Mutating a nanobody against a cupin domain-containing protein

The target, a cupin domain-containing protein: MNDNNFLSSGMVDPVEMLPGVHRRTMVTTDDMMLVEITLDKGAVVPMHRHANHQVGYVISGEIELTIDGVVRVCKPGDSYAMPGNVDHRALAVTDCLVIDIFAPPREDYR

The starting nanobody, numbered sequentially rather than by an antibody scheme: DVQLQESGGGLVQAGGSLRLSCAASGSISSMMVVGWWRQAPGKEREFVARIERGFPPLLADSVKGRFTISIDSAENTLALQMNRLKPEDTAVYYCFAAGEPLYWGQGTQVTVSS

Structure prediction before any mutation:
């Protein structure tokens, strides 16, 4: 976990959470955590839920999200939200890069 | 902990077939997702196929119609049937099983000669 208010992506080593899915835990405050996620084409984050509220934003590529049973392909510039304990799933249609923010911070991501 | 061991790789002529197997020390059917990725020399790993709980099997476009992925419940193995192999299928093939945590096999070499 960084203990700085400023952090560049190149300063954080990625953690492979799932095949083709890498996380970089970026800056964190008491109430929120910003995470950079890269997904290789074809990678999946299986259906799951967590108590943390999550919002996100597509930086590059296309990602198919299933949120509370609703399926959408999100493109660069699109945003999404997973309120706490809502089932969600992600499928990388292309190589993609997204930013996710969790409130409260994901302790397992620190 | 789950340990994964691939087998069935080798040298085969273009147009031929191979069947890869991935034996697991734990129940494969209880994992959220299992599948195969491959890495050719000088290239990044690429998705090949997966079985995700609650979904039909999925194959990468490059292998769709030629490869089939299945779980053999009796043997507790994940299999990849590879037909009509091409030189561009040459790679190290890795099986994986993901729940919590992520497990990878050691890889098995597949070489397709022209």
């Amino acid at each position: 976990m960084n203990d700085n208010n400023f952090l560049s992506s190149g300063m954080v080593d990625p953690v492979e959470m799932l095949p083709g899915v890498h996380r970089r835990t970026m800056v964190t405050t008491d109430d929120m955590m910003l995470v950079e996620i890269t997904l290789d084409k074809g990678a999946v984050v299986p259906m799951h839920r967590h108590a943390n509220h999550q919002v996100g934003y597509v930086i590059s590529g296309e990602i198919e999200l299933t949120i509370d049973g609703v399926v959408r392909v999100c493109k660069p510039g699109d945003s999404y939200a997973m309120p706490g304990n809502v089932d969600h799933r992600a499928l990388a249609v292309t190589d993609c890069l997204v930013i996710d923010i969790f409130a409260p911070p994901r302790e397992d991501y620190r | 902990d789950v340990q994964l061991q691939e087998s069935g790789g080798g040298l085969v002529q273009a147009g031929g077939s191979l069947r890869l197997s991935c034996a697991a020390s734990g129940s494969i059917s209880s994992m959220m997702v299992v599948g195969w990725w491959r890495q050719a020399p000088g290239k990044e790993r690429e998705f090949v196929a997966r079985i995700e709980r609650g979904f039909p099997p999925l194959l990468a476009d490059s292998v769709k119609g030629r490869f089939t992925i299945s779980i053999d419940s009796a043997e507790n193995t994940l299999a990849l049937q590879m037909n009509r192999l091409k030189p561009e299928d040459t790679a190290v093939y890795y099986c994986f099983a993901a729940g919590e945590p992520l497990y990878w096999g050691q890889g098995t070499q597949v070489t397709v000669s022209s």

Every structure and every effect on binding described here is computed, not measured.

The first mutant carries E52R, in the binder's CDR2, and on this prediction it would bind far more weakly. E52 lies against target R89 and forms a salt bridge with it, whereas the mutant has no reliable docked position. The likely cause is that an attractive pair becomes two positive charges. The starting design stays.

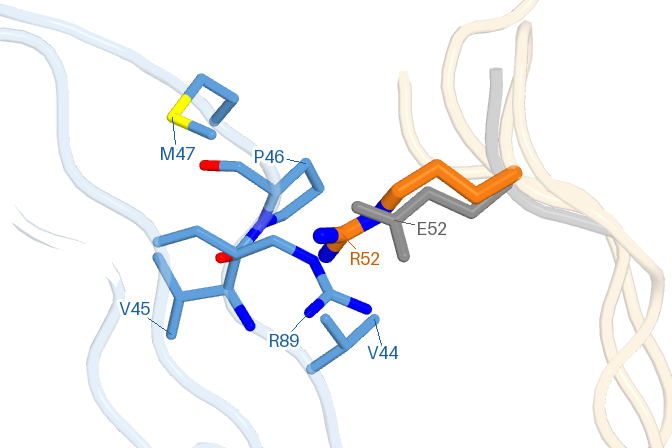
E52R laid onto the earlier design's pose near target V44, P46 and R89, with the old side chain gray, the new one orange and target residues blue. Dashes in these pictures mark polar contacts in a single prediction; only those that persist from model to model count as bonds in the text.

The short version for L102P, in CDR3: better predicted binding. Like leucine, proline rests on target E16, L18 and P19, so the gain may come from stiffening the loop. Elsewhere, binder V33 now meets target V44, binder E44 nears the like-charged target D95, and binder R45 loses its salt bridge to target E16. This becomes the best design so far.

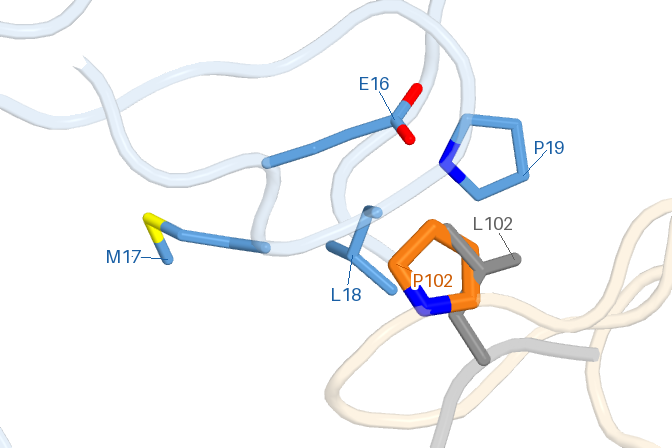
L102P beside target E16, M17, L18 and P19.

Together, E52Y and F96N seem to diminish predicted affinity sharply, and no dependable complex emerges. Tyrosine cannot supply the charge that pairs with target R89, and polar asparagine replaces a ring that covered target P19. Either loss could be responsible, and neither mutation is kept.

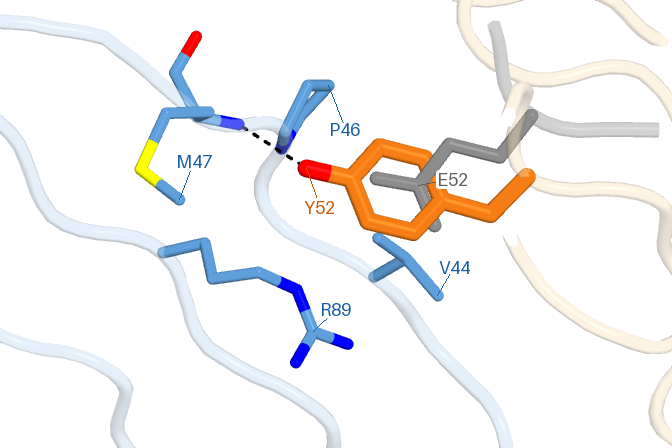
E52Y with target V44, P46, M47 and R89.

Once P101L and P102S are made, the modelled interaction is badly undermined. Binder P101 only grazed target E16, and leucine finds no lasting contact. S102 hydrogen-bonds to the backbone of target M17 but gives up proline's packing on E16, L18 and P19, which may be a poor exchange. Both prolines stay.

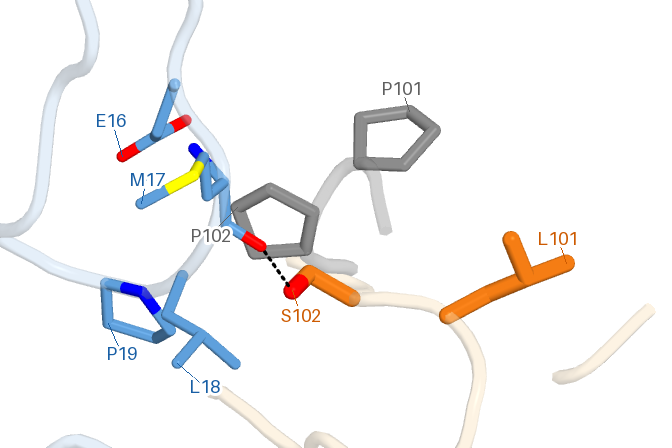
P101L and P102S along target E16 to P19.

Introduced together, F55Y and G99R are an improvement for predicted binding. Their own contacts hardly explain it: tyrosine lies against target R89 as phenylalanine did, and position 99 still only brushes target M17 and L18. However, binder A98 now meets target P19 and binder E100 meets target M17, suggesting that CDR3 settles more closely. Both mutations join the best design so far.

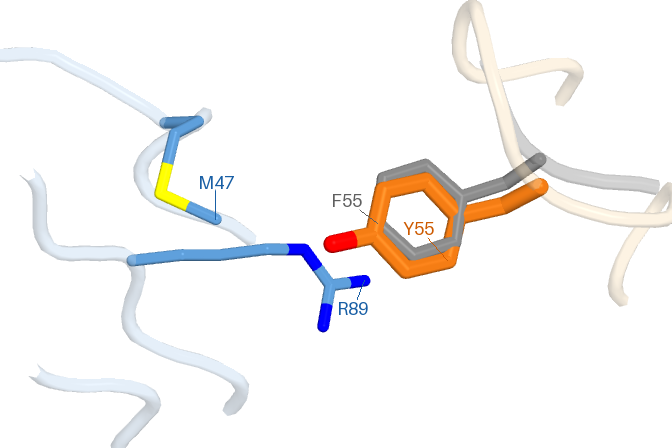
F55Y next to target M47 and R89.

Consider E52D, which tends to worsen computed binding. Aspartate keeps the salt bridge to target R89, but binder W37 loses contact with target P19, and binder W104 its packing on target E16. Perhaps the shorter acid reaches its partner only by shifting the nanobody. Glutamate stays.

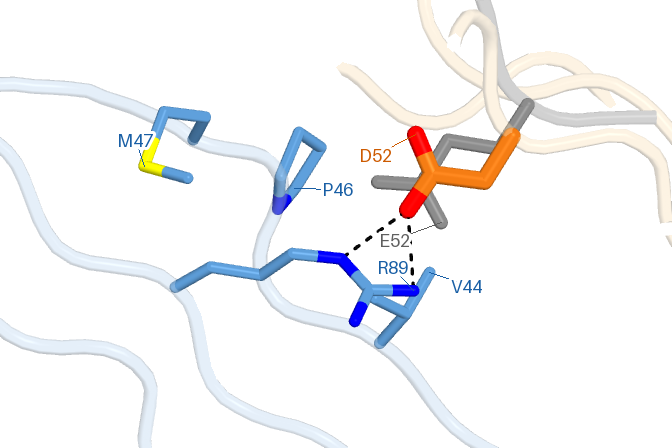
E52D with target V44, P46, M47 and R89.

On this prediction, Y55K with E100Y would make binding much weaker. Lysine still lies against target R89, but brings a like charge. Y100 keeps the contact with target M17 while trading a salt bridge to target R23 for a hydrogen bond. Both plausibly worsen the charge match, and the pair is dropped.

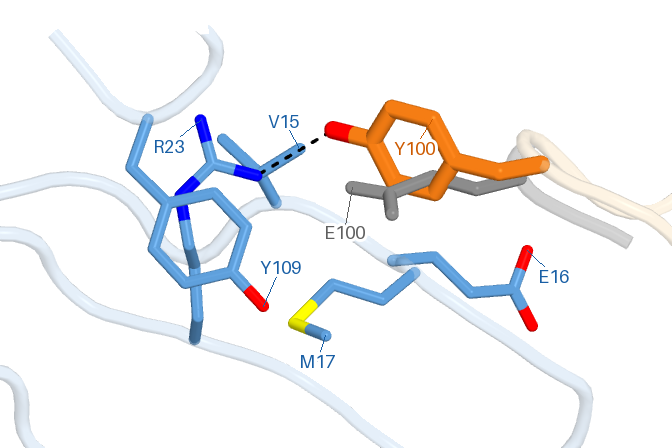
E100Y among target E16, M17, R23 and Y109.

The short version for E100Y with P102I: much worse expected binding, with no trustworthy placement on the target. The mutant lacks both the acid that paired with target R23 and the proline that sat on target E16, L18 and P19. Their effects cannot be separated, and neither is carried forward.

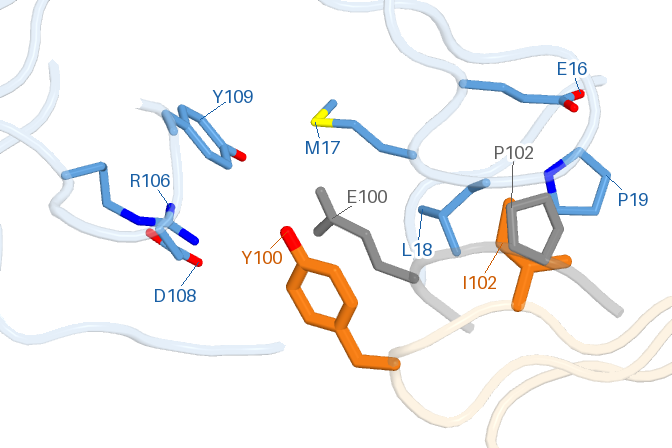
E100Y and P102I near target E16 to P19 and D108.

R53I seems to leave predicted affinity about intact. Neither arginine nor isoleucine holds a steady contact with the target, which probably explains why so large a chemical change matters so little. The best design so far is unchanged.

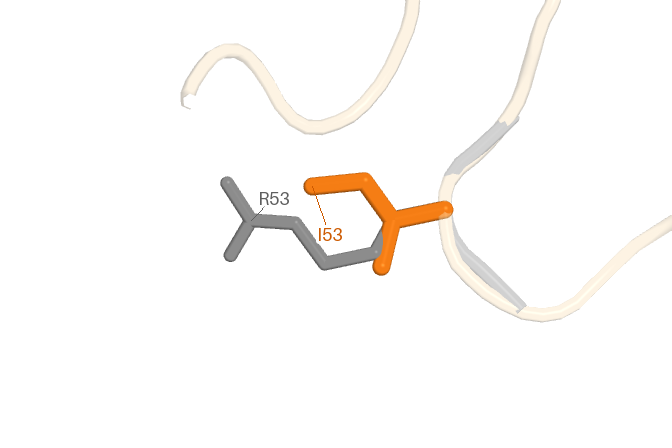
R53I, with no target residue close enough to be drawn.

Once R50V is made, the computed interaction is severely undermined. Binder R50 hydrogen-bonds to the backbone of target G42 and leans on target V44, while the short valine scarcely reaches G42. Those contacts apparently outweigh the cost of sitting near the positive target R89, and arginine stays.

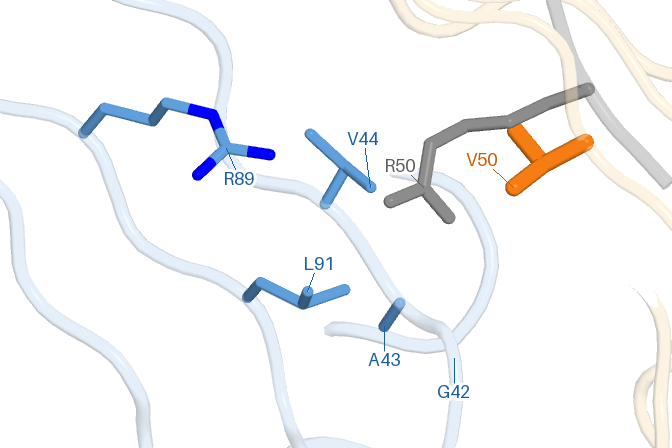
R50V facing target G42, A43, V44 and R89.

Introduced into this binder, M32D and R53I improve predicted binding. In CDR1, M32 only skimmed target P46, whereas aspartate sits against it. I53 still has no steady contact, and binder V33 leaves target V44. Since R53I alone was neutral in the same background, M32D probably supplies the gain, perhaps through a closer fit. Both enter the best design so far.

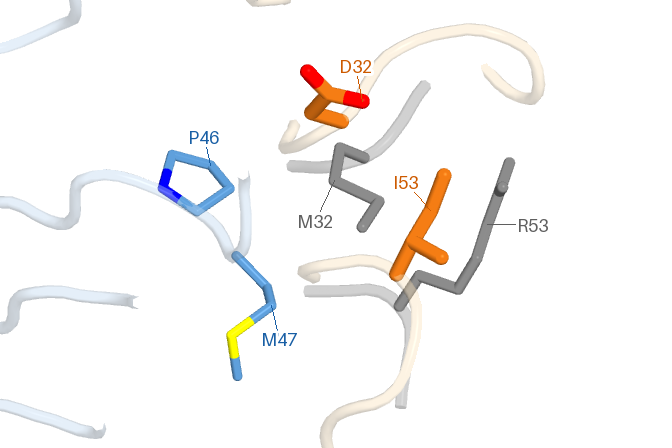
M32D and R53I, with target P46 and M47.

Consider Y55S, which tends to worsen modelled binding. The tyrosine ring lay against target R89, a favorable partnership between an aromatic face and a cation, and serine makes no stable contact. A new contact between binder E52 and target V44 apparently does not compensate. Tyrosine stays.

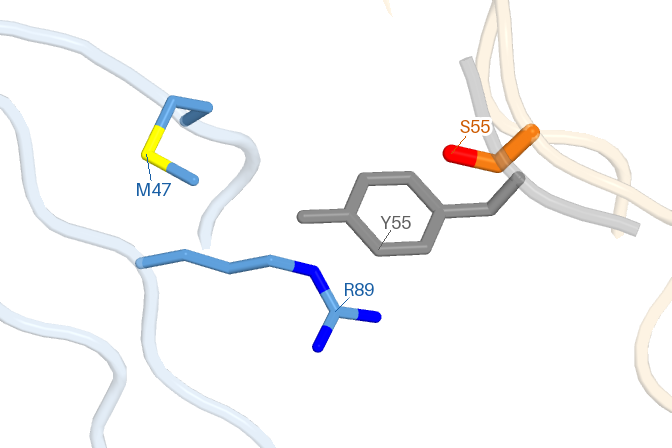
Y55S next to target M47 and R89.

On this prediction, R50W would make binding far weaker. Tryptophan touches target P19, A43 and V44 but loses the hydrogen bond to the G42 backbone. Binder W37 also leaves target D40 and A43, and binder A98 leaves target P19, so the bulky ring may displace its neighbors. Despite new polar contacts elsewhere, to target E16 and M47, the mutation is dropped.

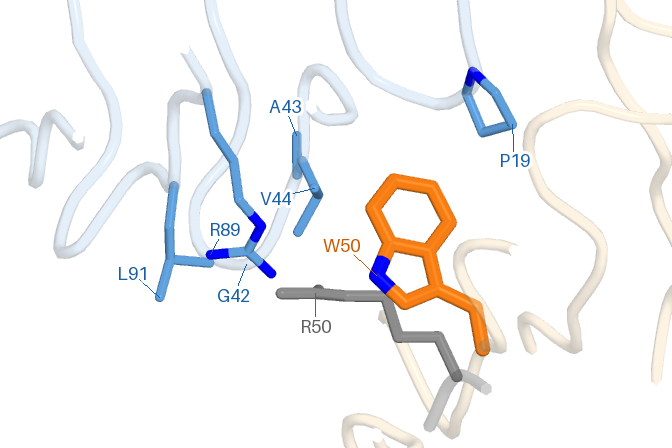
R50W among target P19, G42, A43 and V44.

The short version for E52F with P101I: much poorer predicted binding, and no convincing complex. Binder P101 was only marginally in touch with target E16 and M17, so losing the salt bridge from binder E52 to target R89 is the likelier cause, though this pair cannot establish it. Neither is kept.

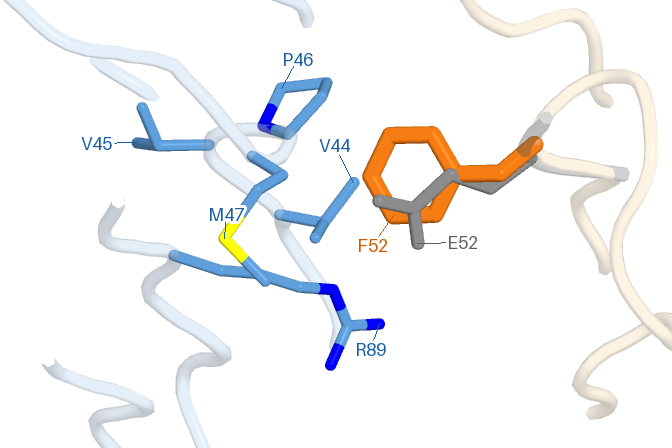
E52F laid onto the earlier design's pose, near target V44, P46 and R89.

A98W with E100F seems to diminish computed affinity greatly, leaving the binder without a reliable position. Tryptophan may be too large for the place where alanine meets target P19, and phenylalanine cannot form a salt bridge with target R23. Both are discarded.

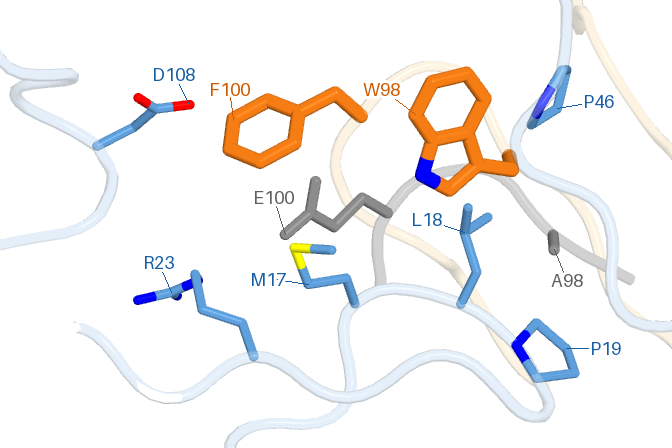
A98W and E100F with target M17, P19, R23 and P46.

Once Y55R and P101T are made, the predicted interaction is strongly undermined, and the docking becomes uncertain. Arginine would put a positive charge where the ring met target R89, as lysine did earlier, while threonine may loosen CDR3. The best design so far stands.

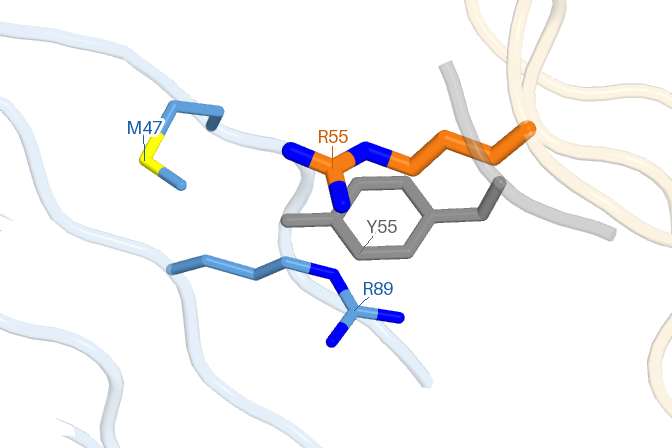
Y55R laid onto the earlier design's pose, beside target M47 and R89.

Introduced together, F96Y and P102I are a large setback for expected binding, with no dependable bound arrangement. Binder F96 and P102 both rested on target P19. An added hydroxyl may fit poorly at this nonpolar contact, and isoleucine lacks proline's backbone constraint. Neither is retained.

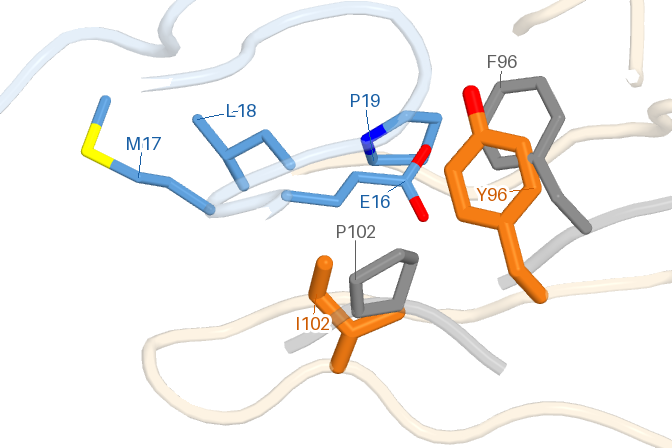
F96Y and P102I along target E16 to P19.

Consider E52Y with Y55H, which is predicted to worsen binding greatly and yields no credible placement. Both of the binder's favorable contacts with target R89 change at once: the acid disappears and the ring shrinks. That double change probably explains the result, and the pair is dropped.

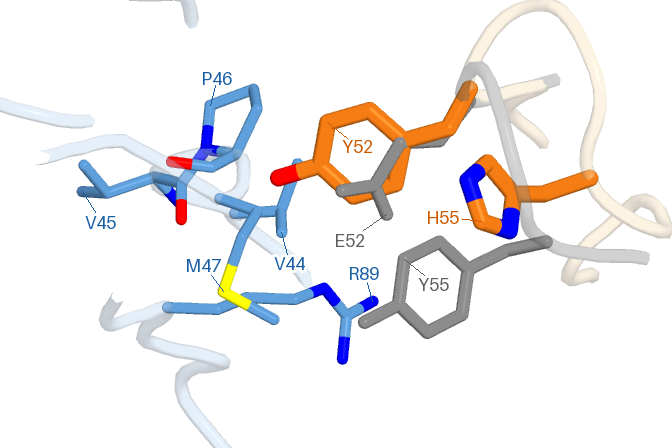
E52Y and Y55H laid onto the earlier design's pose, near target M47 and R89.

On this prediction, A98D with E100D would make binding much weaker. The contacts do not readily explain it: D100 keeps both target M17 and the salt bridge to R23, and D98 touches target L18, P19 and P46. Burying a charge among those nonpolar residues may be costly, but neither mutation is tested alone, and neither is kept.

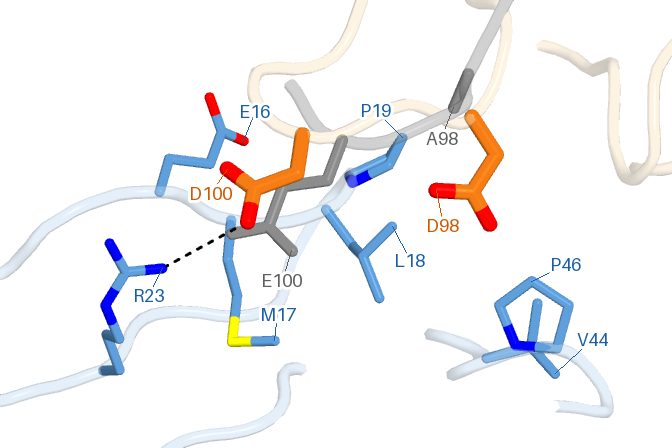
A98D and E100D among target M17, L18, P19, R23 and P46.

The best design overall carries M32D, R53I, F55Y, G99R and L102P. It is predicted to bind far better than the start, and its interface is modelled with confidence.

Its sequence: DVQLQESGGGLVQAGGSLRLSCAASGSISSMDVVGWWRQAPGKEREFVARIEIGYPPLLADSVKGRFTISIDSAENTLALQMNRLKPEDTAVYYCFAAREPPYWGQGTQVTVSS

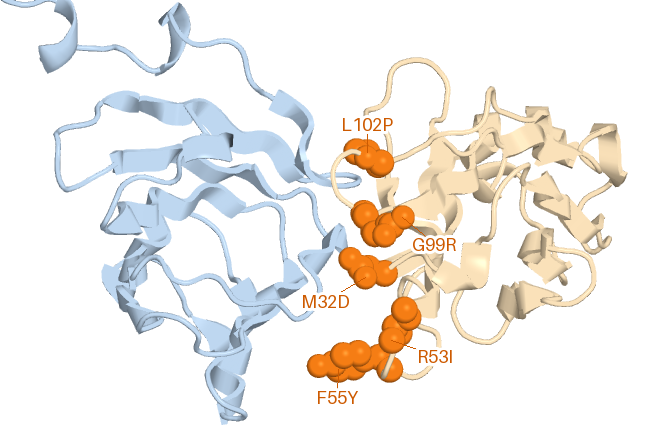
The whole final complex, with the target pale blue, the binder pale orange and the side chains that differ from the start as orange spheres.

The predictions favor a binder that meets target R89 with both an acid and an aromatic ring: glutamate at 52, in preference to aspartate, and tyrosine or phenylalanine at 55. Nearby, they favor arginine at binder position 50, which reaches the backbone of target G42, and aspartate at 32, against target P46. Binder position 53 appears tolerant.

Around target P19, the favored surface is largely nonpolar, made of binder W37, F96, A98, P102 and W104, with proline preferred to leucine at 102. Binder F47 covers target G42, and binder E100 pairs with target R23. The evidence at 96, 98 and 100 comes only from double mutants, and that at 37, 47 and 104 only from contacts.

The predictions argue against removing the acid at binder position 52, placing positive charge at 52 or 55, or swapping R50 for a hydrophobic residue. Less firmly, they also argue against adding bulk or charge at 98 and against replacing E100 or the CDR3 prolines.